The target is a DUF3783 domain-containing protein from Clostridium.

Target sequence: MSRPCIIICNFNDKEAKLLKTYGSMMGLKDQIRVNWTNGNTLVKDILEDNISSECEEEIRDRAIIFNDLPNMKVSMFIDNMKKMRIAPAMKAIVTETSINWTLSHLLKNLIEERKAERQGREAKHIEE

Starting binder sequence: SKKLEESEELIEMFLDFAKEFIEEEVRAVVEGGDDVDDALSRLQKSLSEAGEALLKALRDILTQ

Predicted starting complex, target first:
């Protein structure tokens, strides 16, 4: 069953309230709030509101995970996030692959992608 | 004043969304050939939802 929503991870109460207010303004009212203590929960279980407080790692990085949303809505939200006074966050779209991952595994994957991107930019500067 | 600053930020964000919604639907008709009534019905829904969110947030700010 389709569930257009966003999963917001590791935001504090003030940030979560801002995300809910501004998301509601652009029609993204369905938001699921999780944090690192939910790290063993599968993404698909999060999407069904079956969230457990079991985890093996403390990954506190902020993330916003988009599910079943038109690309235009995702882009609009991301662009307007730059105007919000919220700490920087990693961003992902739920896929056929990542829906079967735990939250912790998804977060680790995003962290590795961020590391690779930063190293690539540094390598390009050095090659000159 | 903190309440005034929070209200101004909220209003500015609402106006940005309203502008984007209006531009999107106008473009859908003018450039996309969408039916005018359908586009305006979608716009009415989008603006109504944004307005409801605005009023809820304003109530919270003004009653703190």
């Amino acid at each position: 069953m389709s569930r257009p929503c966003i999963i917001i991870c590791n935001f504090n109460d003030k940030e979560a309230k801002l995300l809910k207010t501004y998301g509601s303004m652009m029609g993204l009212k369905d938001q699921i709030r999780v944090n690192w203590t939910n790290g063993n929960t599968l993404v698909k279980d999060i999407l069904e509101d079956n969230i457990s407080s079991e985890c093996e790692e403390e990954i506190r990085d902020r993330a916003i995970i988009f599910n079943d949303l038109p690309n235009m809505k995702v882009s609009m939200f991301i662009d307007n996030m730059k105007k919000m006074r919220i700490a920087p966050a990693m961003k992902a779209i739920v896929t056929e692959t990542s829906i079967n991952w735990t939250l912790s595994h998804l977060l680790k994957n995003l962290i590795e992608e961020r590391k690779a991107e930063r190293q690539g930019r540094e390598a390009k500067h050095i090659e000159e | 004043s903190k309440k005034l600053e929070e209200s101004e930020e909220l209003i500015e964000m609402f106006l940005d969304f309203a502008k984007e919604f209006i531009e999107e639907e106008v473009r859908a008709v003018v450039e996309g050939g969408d039916d005018v009534d359908d586009a305006l019905s979608r716009l009415q829904k989008s603006l109504s939802e944004a307005g409801e969110a605005l009023l809820k947030a304003l109530r919270d700010i003004l009653t703190q």

All structures and binding effects described here are predicted by computation, and none has been measured in the laboratory.

## Variant 1: L10→F

L10, in the binder's first helix, rests against target M25. Substituting phenylalanine weakens predicted binding, so the starting design remains the incumbent, the best design so far. The variant has no reliably modelled binding mode, perhaps because the rigid ring needs more room than this site offers.

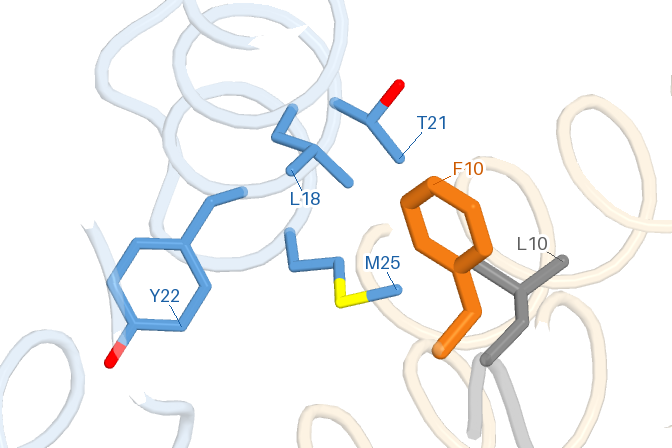
L10→F, with the old side chain in gray, the new one in orange, and target L18, T21, Y22 and M25 in blue. Throughout, dashed lines are the polar contacts of just the one model drawn; the text follows the consensus of the predictions, so the two can differ.

## Variant 2: A53→L

In the binder's second helix, A53 lies against target S24 and M25. Leucine here is strongly disfavored by the calculation and is discarded. No dependable complex emerges. Alanine probably permits a close approach that a longer side chain obstructs.

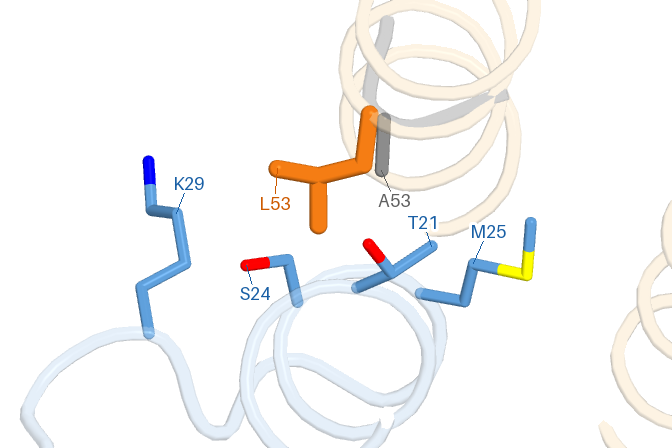
A53→L, superimposed on the incumbent's pose, with target T21, S24, M25 and K29.

## Variant 3: F17→V

Valine replaces F17, a first-helix residue that contacts target Y22, M25, M26 and N80. Predicted binding is stronger, and this variant becomes the incumbent.

V17 retains the packing against target Y22 and M25. Nearby, binder M13 trades target K83 for M25, while binder L10 loses its contact with that methionine. The smaller side chain may let the helix settle more comfortably, even though it reaches less of the target.

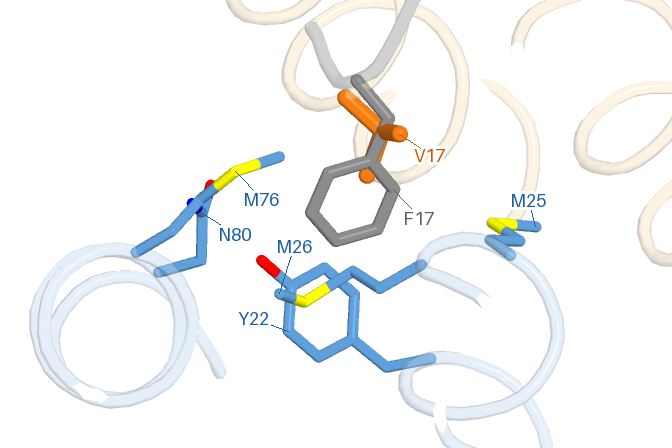
F17→V among target Y22, M25, M26, M76 and N80.

## Variant 4: E9→D

Binder E9, in the first helix, forms a salt bridge with target R85. Shortening it to aspartate leaves predicted binding about the same, and E9 stays. The salt bridge survives, although binder E20 loses its hydrogen bond to target N80. The flexible arginine can apparently accommodate either acid.

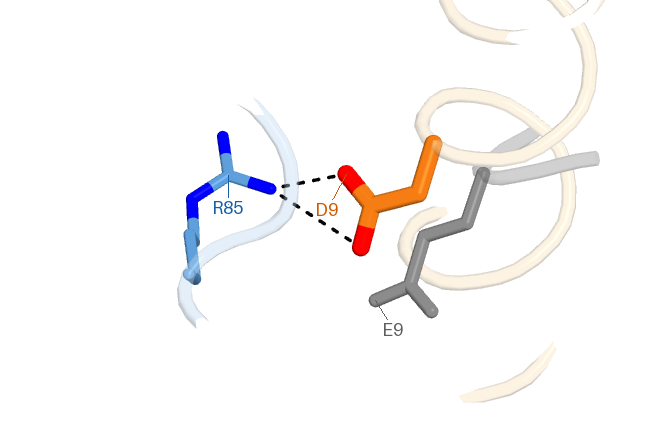
E9→D beside target R85.

## Variant 5: A50→L

A50, in the binder's second helix, sits against target M25. Its substitution by leucine is computed to be highly unfavorable, and the incumbent stands. The binder can no longer be placed with confidence, which suggests that space is as limited here as at position 53, one turn away.

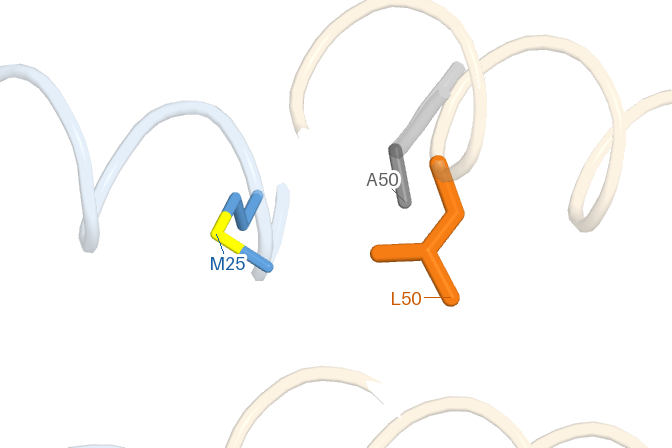
A50→L beside target M25.

## Variant 6: A50→I

The same binder alanine, in contact with target M25, now becomes isoleucine. Predicted binding is much weaker, so A50 is retained. The modelled complex is again uncertain. Moving the branch point closer to the backbone seems to offer no relief from crowding.

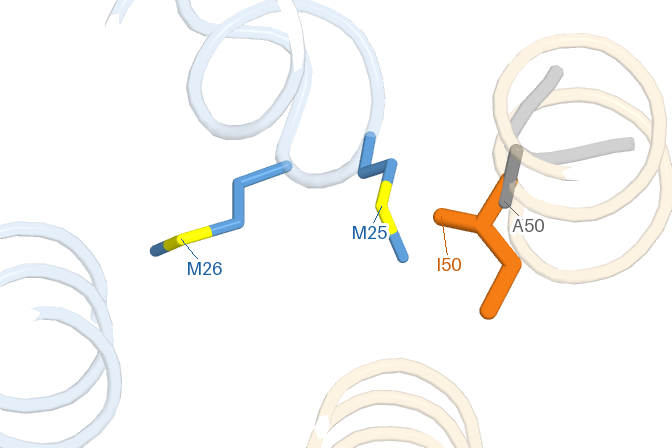
A50→I with target M25 and M26.

## Variant 7: L54→F

Phenylalanine replaces L54, another second-helix residue lying against target M25. The calculation shows no clear preference, and leucine stays. F54 only grazes the methionine, while binder V17 gains contact with target M26 and binder E20 loses its hydrogen bond to target N80. These changes may offset one another, or position 54 may simply contribute little.

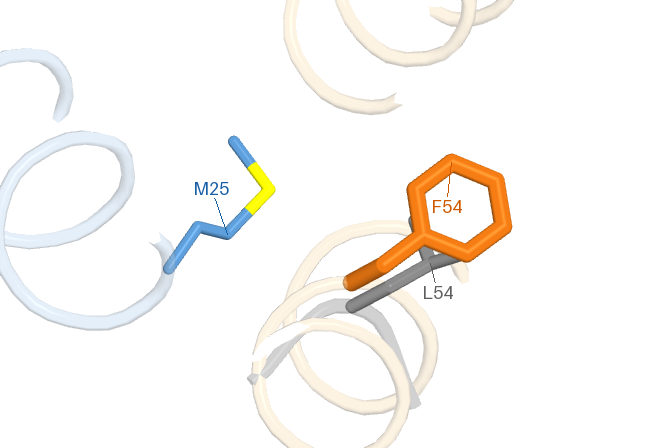
L54→F beside target M25.

## Variant 8: E49→Q

E49, in the binder's second helix, has no consistent contact with the target. Substituting glutamine is expected to enhance affinity, and the variant takes over as incumbent.

Q49 forms a hydrogen bond to the backbone of target M25, and binder M13 gains packing against target T21. A likely explanation is that glutamine's amide can donate a hydrogen bond to a backbone carbonyl, which the similarly sized but charged glutamate cannot do.

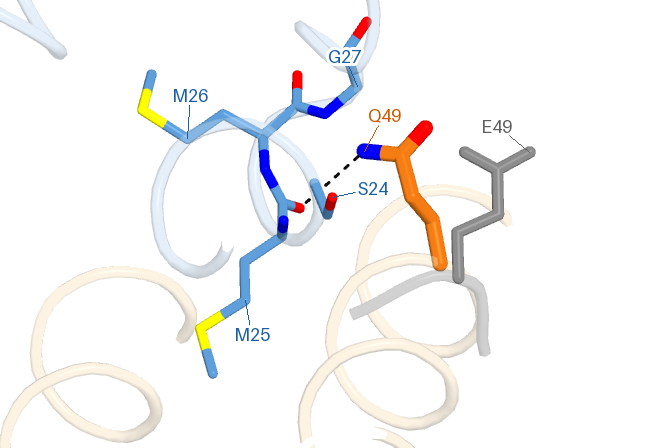
E49→Q alongside target S24, M25, M26 and G27.

## Variant 9: Q49→S

Serine replaces binder Q49, the residue hydrogen-bonded to the backbone of target M25. The calculation disfavors this substitution, so glutamine is kept. S49 only brushes target S24 and K29, and binder M13 loses target T21, although binder E5 gains a salt bridge with target R85. Serine can also donate a hydrogen bond, but it is probably too short to reach the same partner.

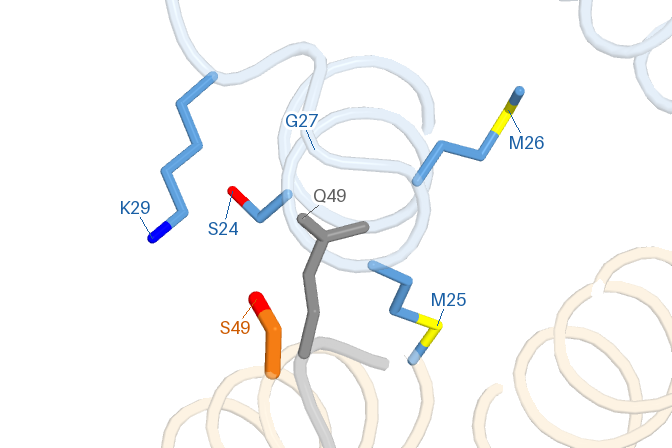
Q49→S alongside target S24, M25, M26, G27 and K29.

## Variant 10: A50→F

Binder A50, whose methyl group meets target M25, is changed to phenylalanine. This is expected to reduce affinity sharply, and the incumbent is unchanged. No trustworthy binding mode is found. Since leucine, isoleucine and phenylalanine all fare alike, size is a more plausible cause than shape.

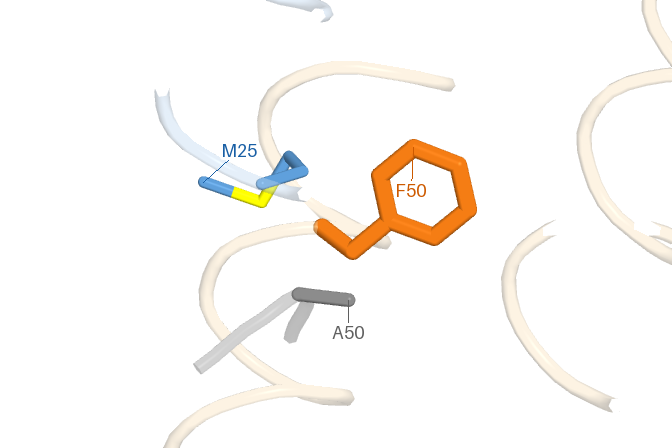
A50→F beside target M25.

## Variant 11: L10→I

In the incumbent, binder L10 again rests against target M25. Its substitution by isoleucine is computed to be favorable and is carried forward.

I10 makes only light contact with target L18, T21 and M25, so the contacts do not readily explain the gain. Taken with the phenylalanine variant, the result suggests that this site is sensitive to shape and suits a compact aliphatic group.

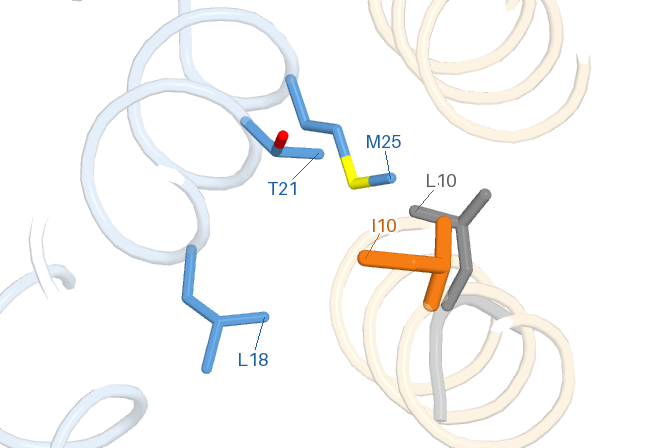
L10→I near target L18, T21 and M25.

## Variant 12: E24→H

E24, farther along the binder's first helix, makes marginal contact with target M72. With histidine in its place, predicted binding is essentially unchanged, and the incumbent keeps glutamate. H24 does pack against M72, but this closer contact appears to bring little net benefit by itself.

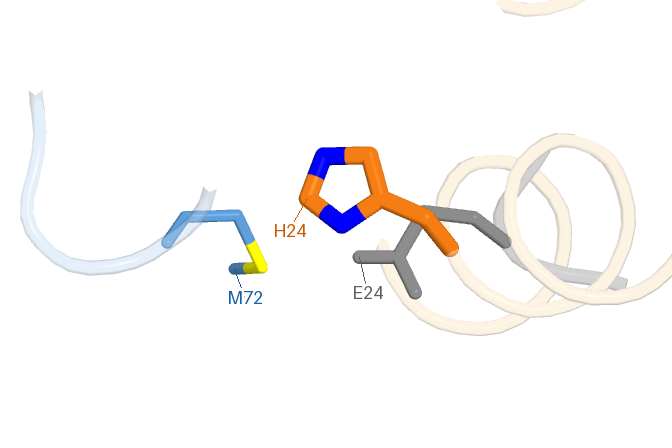
E24→H beside target M72.

## Variant 13: F21→L and Q49→E

Leucine replaces first-helix F21, which lies against target M26, and glutamate replaces binder Q49, which bonds to the backbone of target M25. Predicted binding is weaker, and neither substitution is kept.

L21 only skims target M25 and M76, while E49 lacks the hydrogen bond and scarcely reaches target S24. The earlier comparison of glutamate and glutamine makes position 49 a likely contributor. Looser packing at position 21 may add to the loss, but its effect is not isolated.

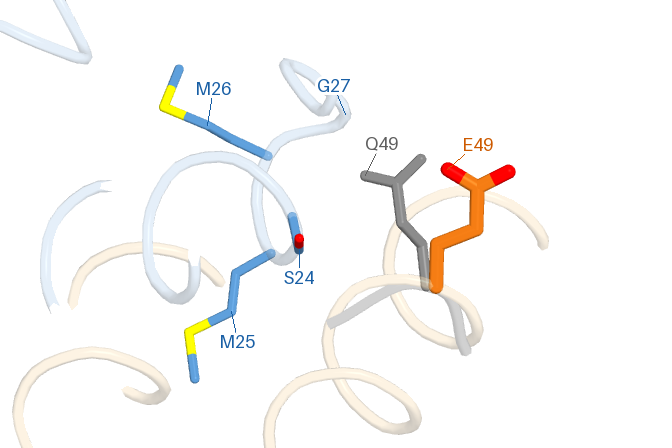
Q49→E alongside target S24, M25, M26 and G27.

## Variant 14: M13→E and E20→T

Binder M13, nestled among target T21, Y22, M25 and M84, becomes glutamate. In the same helix, E20, hydrogen-bonded to target N80, becomes threonine. The pair is strongly disfavored by the calculation and is set aside.

The modelled complex is too uncertain to assign contacts. Burying a charge in a largely nonpolar site is a plausible cause, though threonine, which tends to destabilize helices, may share responsibility.

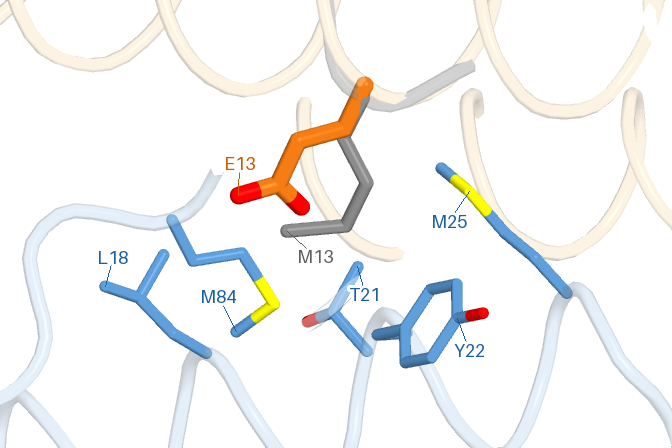
M13→E, superimposed on the incumbent's pose, with target L18, T21, Y22, M25 and M84.

## Variant 15: E20→S and E24→H

Serine replaces binder E20, the partner of target N80, while histidine replaces binder E24, which lightly touches target M72. Together they are favored by the calculation, and both enter the incumbent.

S20 preserves the hydrogen bond to N80, H24 lies against target M72 and M76, and binder D16 gains packing against target K83. Because E24→H alone makes little difference, the gain appears to require serine, either by itself or in concert with histidine. A short, neutral side chain may let this stretch of helix approach more closely.

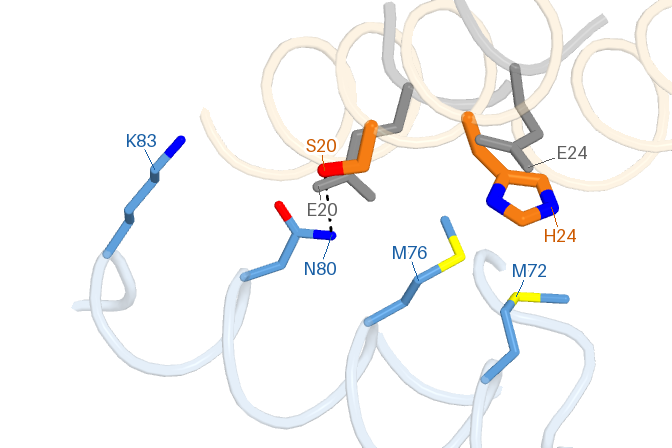
E20→S and E24→H with target M72, M76, N80 and K83.

## Variant 16: D16→I

D16, in the binder's first helix, rests against target K83, its salt-bridge partner in the starting design. Substituting isoleucine strengthens predicted binding and gives a new incumbent.

I16 packs against target N80, K83 and M84, while binder L54 loses contact with target M25. Lysine has a long hydrocarbon stem beneath its charge, and together with the neighboring methionine this probably offers a surface better suited to isoleucine than to aspartate.

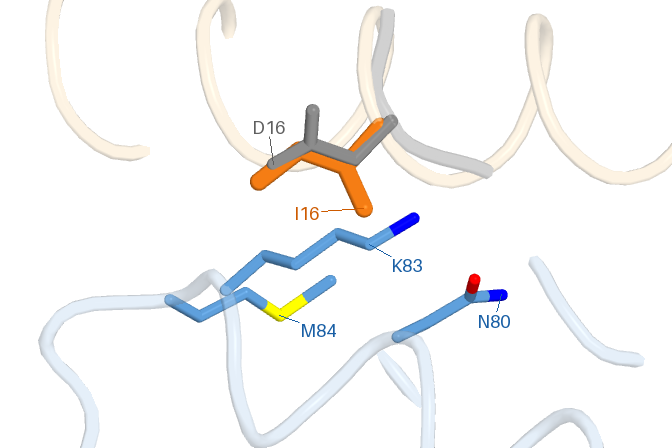
D16→I with target N80, K83 and M84.

## What the predictions favor

The last incumbent is the best design overall, with far stronger predicted binding than the start. It carries L10→I, D16→I, F17→V, E20→S, E24→H and E49→Q.

Final binder sequence: SKKLEESEEIIEMFLIVAKSFIEHEVRAVVEGGDDVDDALSRLQKSLSQAGEALLKALRDILTQ

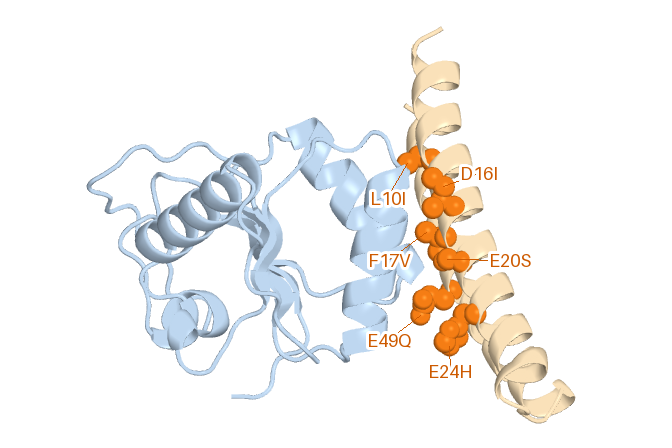
The final complex, with the target in pale blue, the binder in pale orange, and side chains that differ from the start as orange spheres.

The predictions favor a closely fitted nonpolar face centered on target M25, which binder M13, F14 and V17 meet from the first helix and A50 and A53 from the second. Binder M13 also reaches target L18, T21, Y22 and M84, while binder F21 and H24 extend the interface toward target M76. Among the residues tried, the calculation prefers valine at binder position 17 and isoleucine at positions 10 and 16.

Neutral polar side chains supply the favored hydrogen bonds: glutamine at binder position 49 reaches the backbone of target M25, and serine at 20, tested only alongside H24, engages target N80. Binder position 9, finally paired with target K14, tolerates either acid in an earlier incumbent, and position 54 likewise accepts leucine or phenylalanine.

The predictions argue most firmly against bulky side chains at binder positions 50 and 53, where alanine is favored. They also disfavor phenylalanine at 10 or 17 and serine or glutamate at 49. A charge at 13 and leucine at 21 warrant caution, though the evidence for each comes only from paired substitutions.